Client: The target is FMN dependent NADH:quinone oxidoreductase.

Its sequence is: MTNLLYINASPRGDLSAANQAALIFTGALADSVQVNRLDLFEAKLPEVTLEITAAKMKFAMGLDLDEEEARQWTAITSLVRQFVEADGYLFTIPMWNFSIPYKLKQYIDLITHPGLTFTSDENGPRGLASGRATLIYSRGGDYSPKDGKPDPFDFQSPYMNAWTRLVGLDPVSEVPVQKTMAGPDALNETLHAQKSQLTALAKEMG

The starting minibinder is: GLTEAQKDLLRIFRFLKKKAKKQPEEGKKNFVVALVKQLLKAGFTKEEMMEVAKELLSDSPELMKFFEEMYERYKKRWAR

Computed backbone of the complex, before any changes:
Amino acid sequence: MTNLLYINASPRGDLSAANQAALIFTGALADSVQVNRLDLFEAKLPEVTLEITAAKMKFAMGLDLDEEEARQWTAITSLVRQFVEADGYLFTIPMWNFSIPYKLKQYIDLITHPGLTFTSDENGPRGLASGRATLIYSRGGDYSPKDGKPDPFDFQSPYMNAWTRLVGLDPVSEVPVQKTMAGPDALNETLHAQKSQLTALAKEMG
Amino acid sequence: GLTEAQKDLLRIFRFLKKKAKKQPEEGKKNFVVALVKQLLKAGFTKEEMMEVAKELLSDSPELMKFFEEMYERYKKRWAR
Repeated sequence: MTNLLYINASPRGDLSAANQAALIFTGALADSVQVNRLDLFEAKLPEVTLEITAAKMKFAMGLDLDEEEARQWTAITSLVRQFVEADGYLFTIPMWNFSIPYKLKQYIDLITHPGLTFTSDENGPRGLASGRATLIYSRGGDYSPKDGKPDPFDFQSPYMNAWTRLVGLDPVSEVPVQKTMAGPDALNETLHAQKSQLTALAKEMG
Repeated sequence: GLTEAQKDLLRIFRFLKKKAKKQPEEGKKNFVVALVKQLLKAGFTKEEMMEVAKELLSDSPELMKFFEEMYERYKKRWAR
């Protein structure tokens, strides 16, 4: 059974263009693929506290945790285990203020730590997770490259590519769903244009 | 024998094991999952993986059993 971790960073449910595109992807998955969905705006992600900060430092130093530190740390290591044990990944990520939603950044900050999701030595970083990832972006405007140059206001794609590389996801495929604010016909066109790619990427999971 | 990349990976996991020993149960299991997946990805044979497990996990029969379960879970997808 292939385990796909579906990380949803949109609070809009079925109104999200990225989640609508994700339905195309999940509808094309083989029956042998189990989808485990994590809705970041519905999940009760831990807040960064003194205890979590201390636990991260003690983990880095190889020191024992006290009871409260251990309890809070277990919430983080459970998220890390869910992330690291997945066989593949699907992300739905609206563009908020040129970048990613704050709940996705919170999730990333909680699970991204030396010894948990990556390690480093003289040879550079090595991700401790593995598997292919499909990143579905929803964007109100059009941030496509122009004259072969990346759009200067797209901070979403460069950030996600840097982070997925750090934690070891490979290959990474990006599927932009753009011009979502240009009316229902434009939305349907952009979803239709991505259907073949989404279907092919879903079949690569199984 | 092991390649230099495989030896480097073992050094990394020996270091991580020291940290994992002091973790709650979920952290110890996370170490085992990462270990199995990275050893398979790096091309370790079953025999080589079992030697690594004996070195790193022999002090915990529960973690040794969990290693074997994770090996069976991942072996087909990651072994090439």

Consultant: All structures and binding outcomes here are computed predictions, not laboratory measurements.

Client: The binder's E26, in helix 2, forms a salt bridge with target R81. Does E to N at position 26 leave binding intact?

Consultant: No, it is predicted to impair binding. The mutant has no reliable placement on the target, so its contacts are unknown. Neutral asparagine probably cannot replace the attraction between glutamate and arginine. The starting design remains the parent.

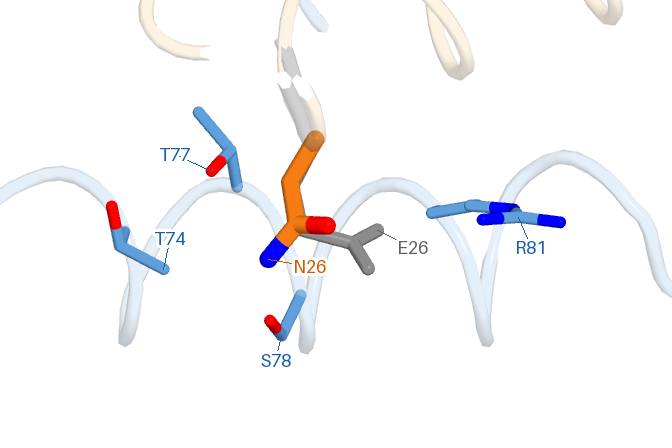
E to N at position 26, overlaid on the parent's pose, with the old side chain gray, the new one orange, and target T77, S78 and R81 blue. The close-ups each come from a single predicted structure, whose polar contacts are dashed; the text follows the consensus of the predictions, so the two can differ.

Client: V33, on the same helix, rests against target V84 and E85. Does the design bind better with V to I at position 33?

Consultant: Yes, better, by prediction. Isoleucine keeps both contacts and reaches target R81, while binder K29 stops packing there. The extra carbon likely fills space against the target helix. This mutant becomes the parent.

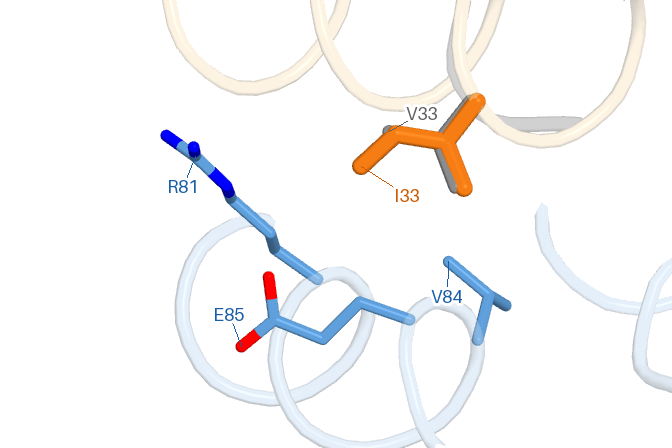
V to I at position 33, with target R81, V84 and E85.

Client: Nearby, binder N30 lies against target R81 and hydrogen-bonds to the backbone of T77. Would N to V at position 30 make binding weaker or stronger?

Consultant: Much stronger, the predictions say. Valine nestles among target V80, R81, V84 and L116. This largely nonpolar patch probably suits a hydrophobic side chain better than an amide, which is costly to take out of water. Contacts also shift elsewhere: binder K41 gains a hydrogen bond to target S130, and binder K19 loses one to target A60. The edit is carried forward.

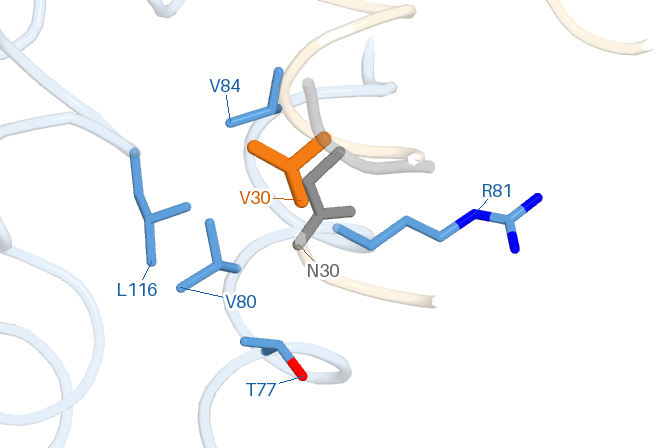
N to V at position 30, with target V80, R81, V84 and L116.

Client: In binder helix 4, W78 covers target D87, S130 and G131 and hydrogen-bonds to D87. With W to Y at position 78, does the mutant hold on more tightly?

Consultant: Seemingly not; its predicted grip loosens. Tyrosine offers only a hydrogen bond to target S130. Its smaller ring apparently cannot reproduce tryptophan's broad contact and bond to D87. W78 stays.

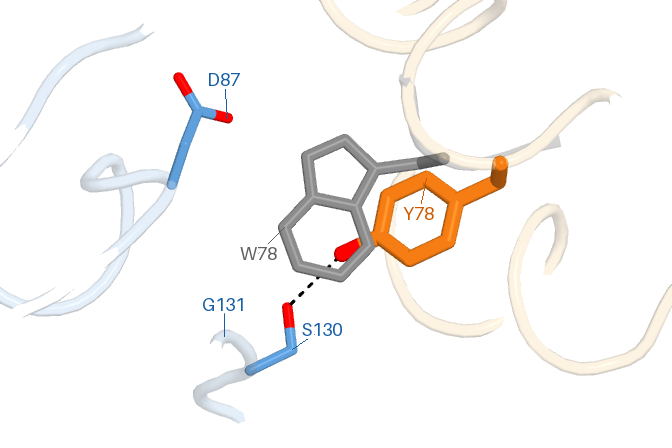
W to Y at position 78, with target D87, S130 and G131.

Client: G27, in binder helix 2, only grazes target T77 and L116. Is the binder improved by G to T at position 27?

Consultant: It appears not; modelled binding worsens. Threonine meets target F59 and hydrogen-bonds to W73, but binder K22 loses its contact with F59 and its salt bridge to target D64. Adding a side chain may nudge the neighbours out of place, so glycine stays.

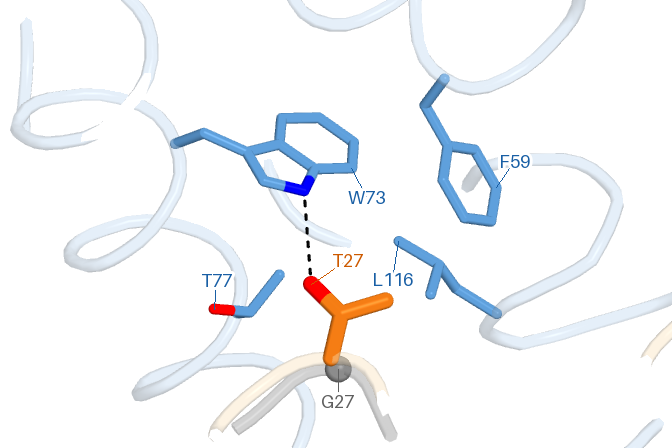
G to T at position 27, with target F59, W73, T77 and L116.

Client: L16, in binder helix 1, touches target T119 and L128. Does L to E at position 16 leave binding intact?

Consultant: Yes, predicted binding is essentially untouched. Glutamate gives up L128 but stays against T119 and hydrogen-bonds to it, which may offset the loss. The parent keeps leucine.

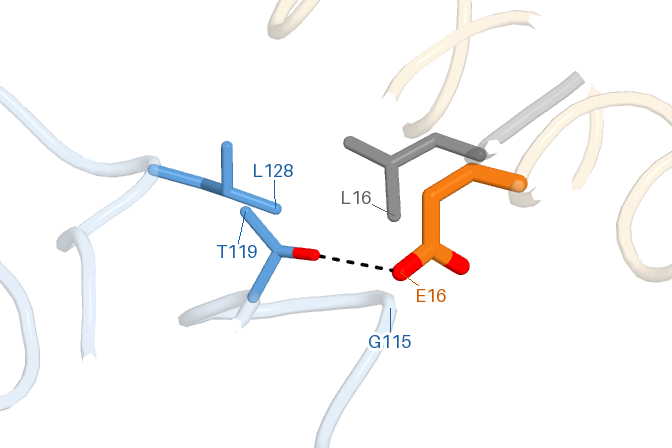
L to E at position 16, with target G115, T119 and L128.

Client: P24, in the loop between the binder's first two helices, sits against target W73 and T77. Is binding better with P to S at position 24?

Consultant: No, it is computed to be about the same. Serine trades that packing for a hydrogen bond to T77, suggesting that the proline ring is not essential. The parent is unchanged.

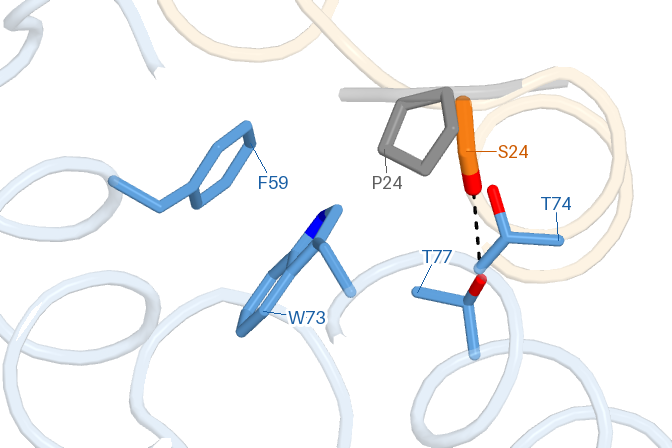
P to S at position 24, with target W73, T74 and T77.

Client: Binder E26 now touches target T77 as well as pairing with R81. Would E to R at position 26 make binding weaker or stronger?

Consultant: Far weaker, by prediction, and no dependable bound arrangement emerges. The likely cause is a positive charge facing target R81. That fits the asparagine mutant: removing the attraction hurts, and turning it into repulsion seems to hurt more. E26 stays.

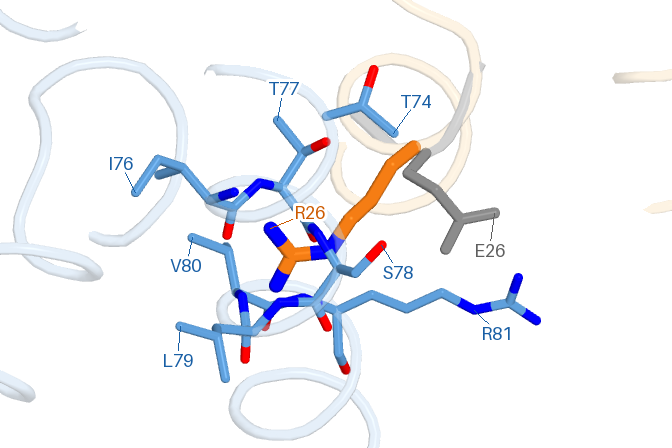
E to R at position 26, overlaid on the parent's pose, with target T77, S78 and R81.

Client: A34, in binder helix 2, hardly reaches target L128. Does A to I at position 34 give a tighter hold?

Consultant: Seemingly yes, in the prediction. Isoleucine spans target V84 and L128, and binder Q38 gains a hydrogen bond to the L128 backbone, though binder V30 loses touch with target L116. The larger side chain probably fills a gap that alanine leaves. This mutant is the new parent.

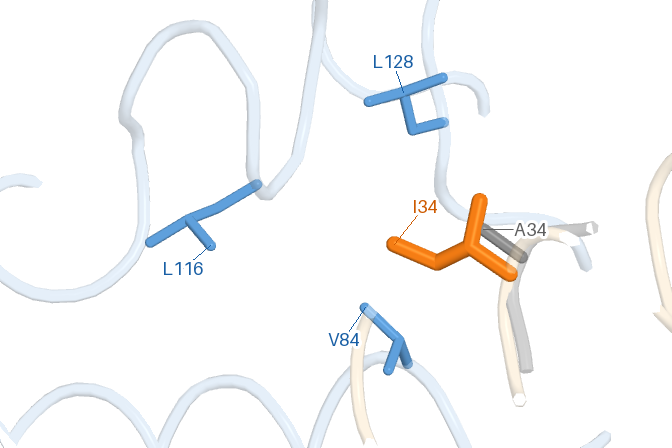
A to I at position 34, with target V84, L116 and L128.

Client: In this parent, P24 rests on target W73 alone. Is the binder improved by P to F at position 24?

Consultant: It appears not; predicted binding worsens. Phenylalanine reaches target L65, A70 and W73, but binder K19 loses its hydrogen bond to target A60, and binder K22 loses target G62 and D64. The bulky ring may fit only by disturbing its surroundings. Proline stays.

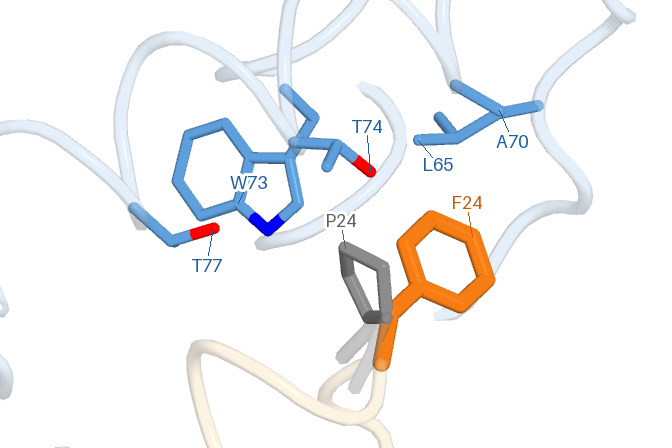
P to F at position 24, with target L65, A70 and W73.

Client: K19, in binder helix 1, lies along target F59 and hydrogen-bonds to the A60 backbone. Does binding survive K to L at position 19?

Consultant: Yes, it is expected to be essentially unchanged. Leucine keeps the F59 contact without the hydrogen bond, so lysine's carbon chain may matter more here than its charged tip. The edit is not carried forward.

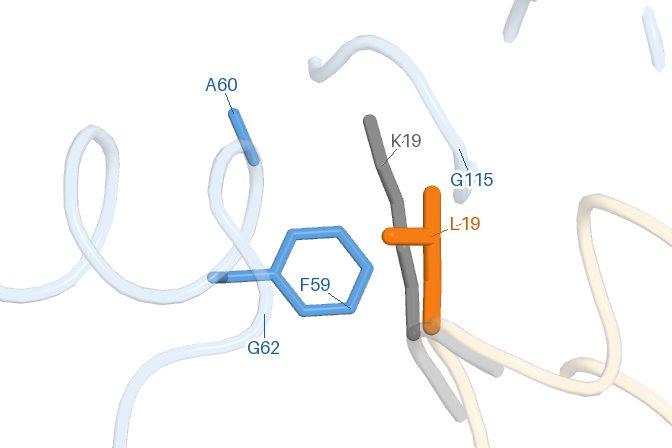
K to L at position 19, with target F59 and A60.

Client: Binder I34 contacts target V84 and L128. Does the design bind better with I to T at position 34?

Consultant: No, about the same, as modelled. Threonine touches both residues too, and binder E26 picks up target S78. Like isoleucine, threonine branches close to the backbone, which may be enough to fill this space. Isoleucine stays.

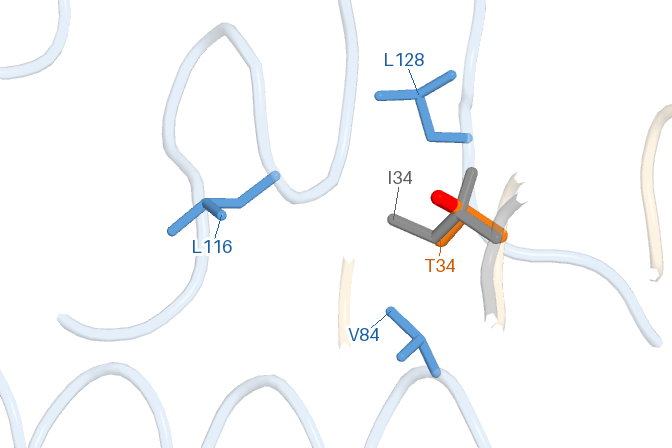
I to T at position 34, with target V84, L116 and L128.

Client: With the binder's loop proline resting on target W73, would P to V at position 24 bind weaker than the parent, or stronger?

Consultant: Probably neither; the predictions are roughly equal. Valine touches target A70, W73, T74 and T77, and the contacts do not explain why this wider reach brings no gain. The parent stands.

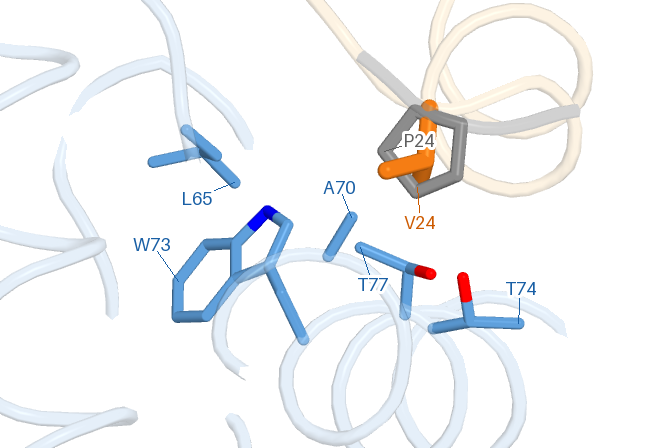
P to V at position 24, with target A70, W73, T74 and T77.

Client: K37, in binder helix 2, hydrogen-bonds to the backbone of target V84 and A86. With K to V at position 37, does the mutant hold on more tightly?

Consultant: Seemingly not; its computed grip loosens sharply. Valine merely brushes target S130, and binder W78 loses its hydrogen bond to target D87. Lysine's long side chain probably anchors this region by bringing an amino group to backbone oxygens, which short, nonpolar valine cannot do. K37 stays.

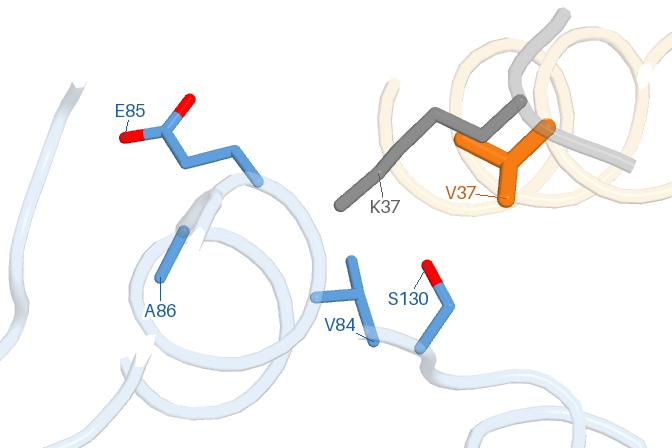
K to V at position 37, with target V84, A86 and S130.

Client: R11, in binder helix 1, has no lasting contact with the target. Is the binder improved by R to K at position 11?

Consultant: It appears not; predicted binding is about the same. Lysine finds no stable partner either and preserves the charge, so the target presumably sees little difference. The parent keeps arginine.

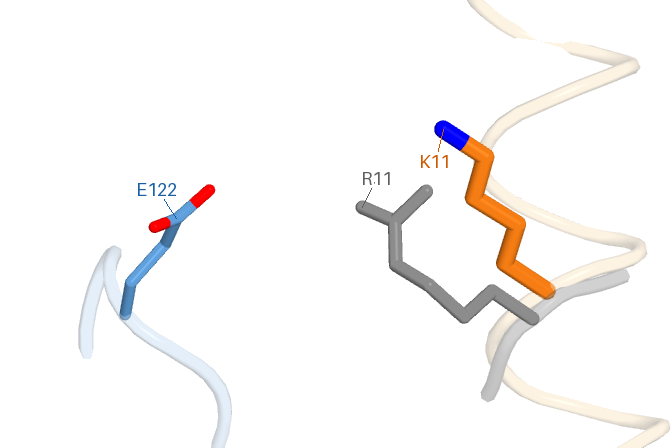
R to K at position 11, with target E122.

Client: Back at the binder's proline against target W73, does P to Y at position 24 leave binding intact?

Consultant: No, it impairs modelled binding. Tyrosine touches target A70 and loses W73. Taken with phenylalanine, and with the tolerated serine and valine, this suggests that large aromatic rings fit poorly here. Proline stays.

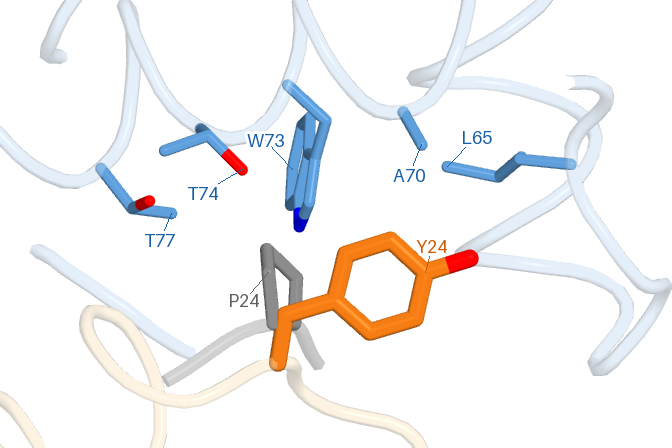
P to Y at position 24, with target L65, A70 and W73.

Client: Which design ranks best overall?

Consultant: The one combining V to I at position 33, N to V at position 30 and A to I at position 34. It is predicted to bind far better than the start, with a confidently modelled interface.

Its sequence is: GLTEAQKDLLRIFRFLKKKAKKQPEEGKKVFVIILVKQLLKAGFTKEEMMEVAKELLSDSPELMKFFEEMYERYKKRWAR

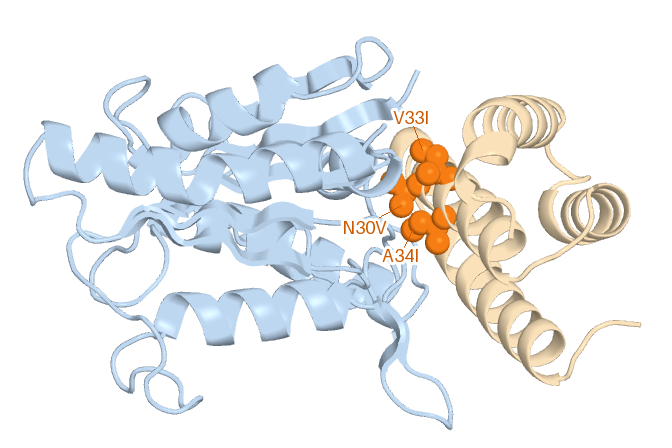
The final complex, with the target pale blue, the binder pale orange, and binder V30, I33 and I34 as orange spheres.

Client: What does this target want from a binder?

Consultant: The predictions favor an interface centred on binder helix 2, with branched nonpolar side chains against target V80, R81, V84 and L128: valine at position 30 above all, and isoleucine at 33 and 34, though threonine also serves at 34. Around that patch they favor glutamate at 26 for target R81, lysine at 37 for the backbone of target V84 and A86, and tryptophan at 78 for target D87, S130 and G131.

Binder positions 11, 16 and 19 tolerate the edits tried, and 24 accepts compact side chains. The predictions argue against phenylalanine or tyrosine at 24, threonine for the glycine at 27, tyrosine at 78 and losing the negative charge at 26. They argue most strongly against reversing that charge or replacing K37 with a short nonpolar residue.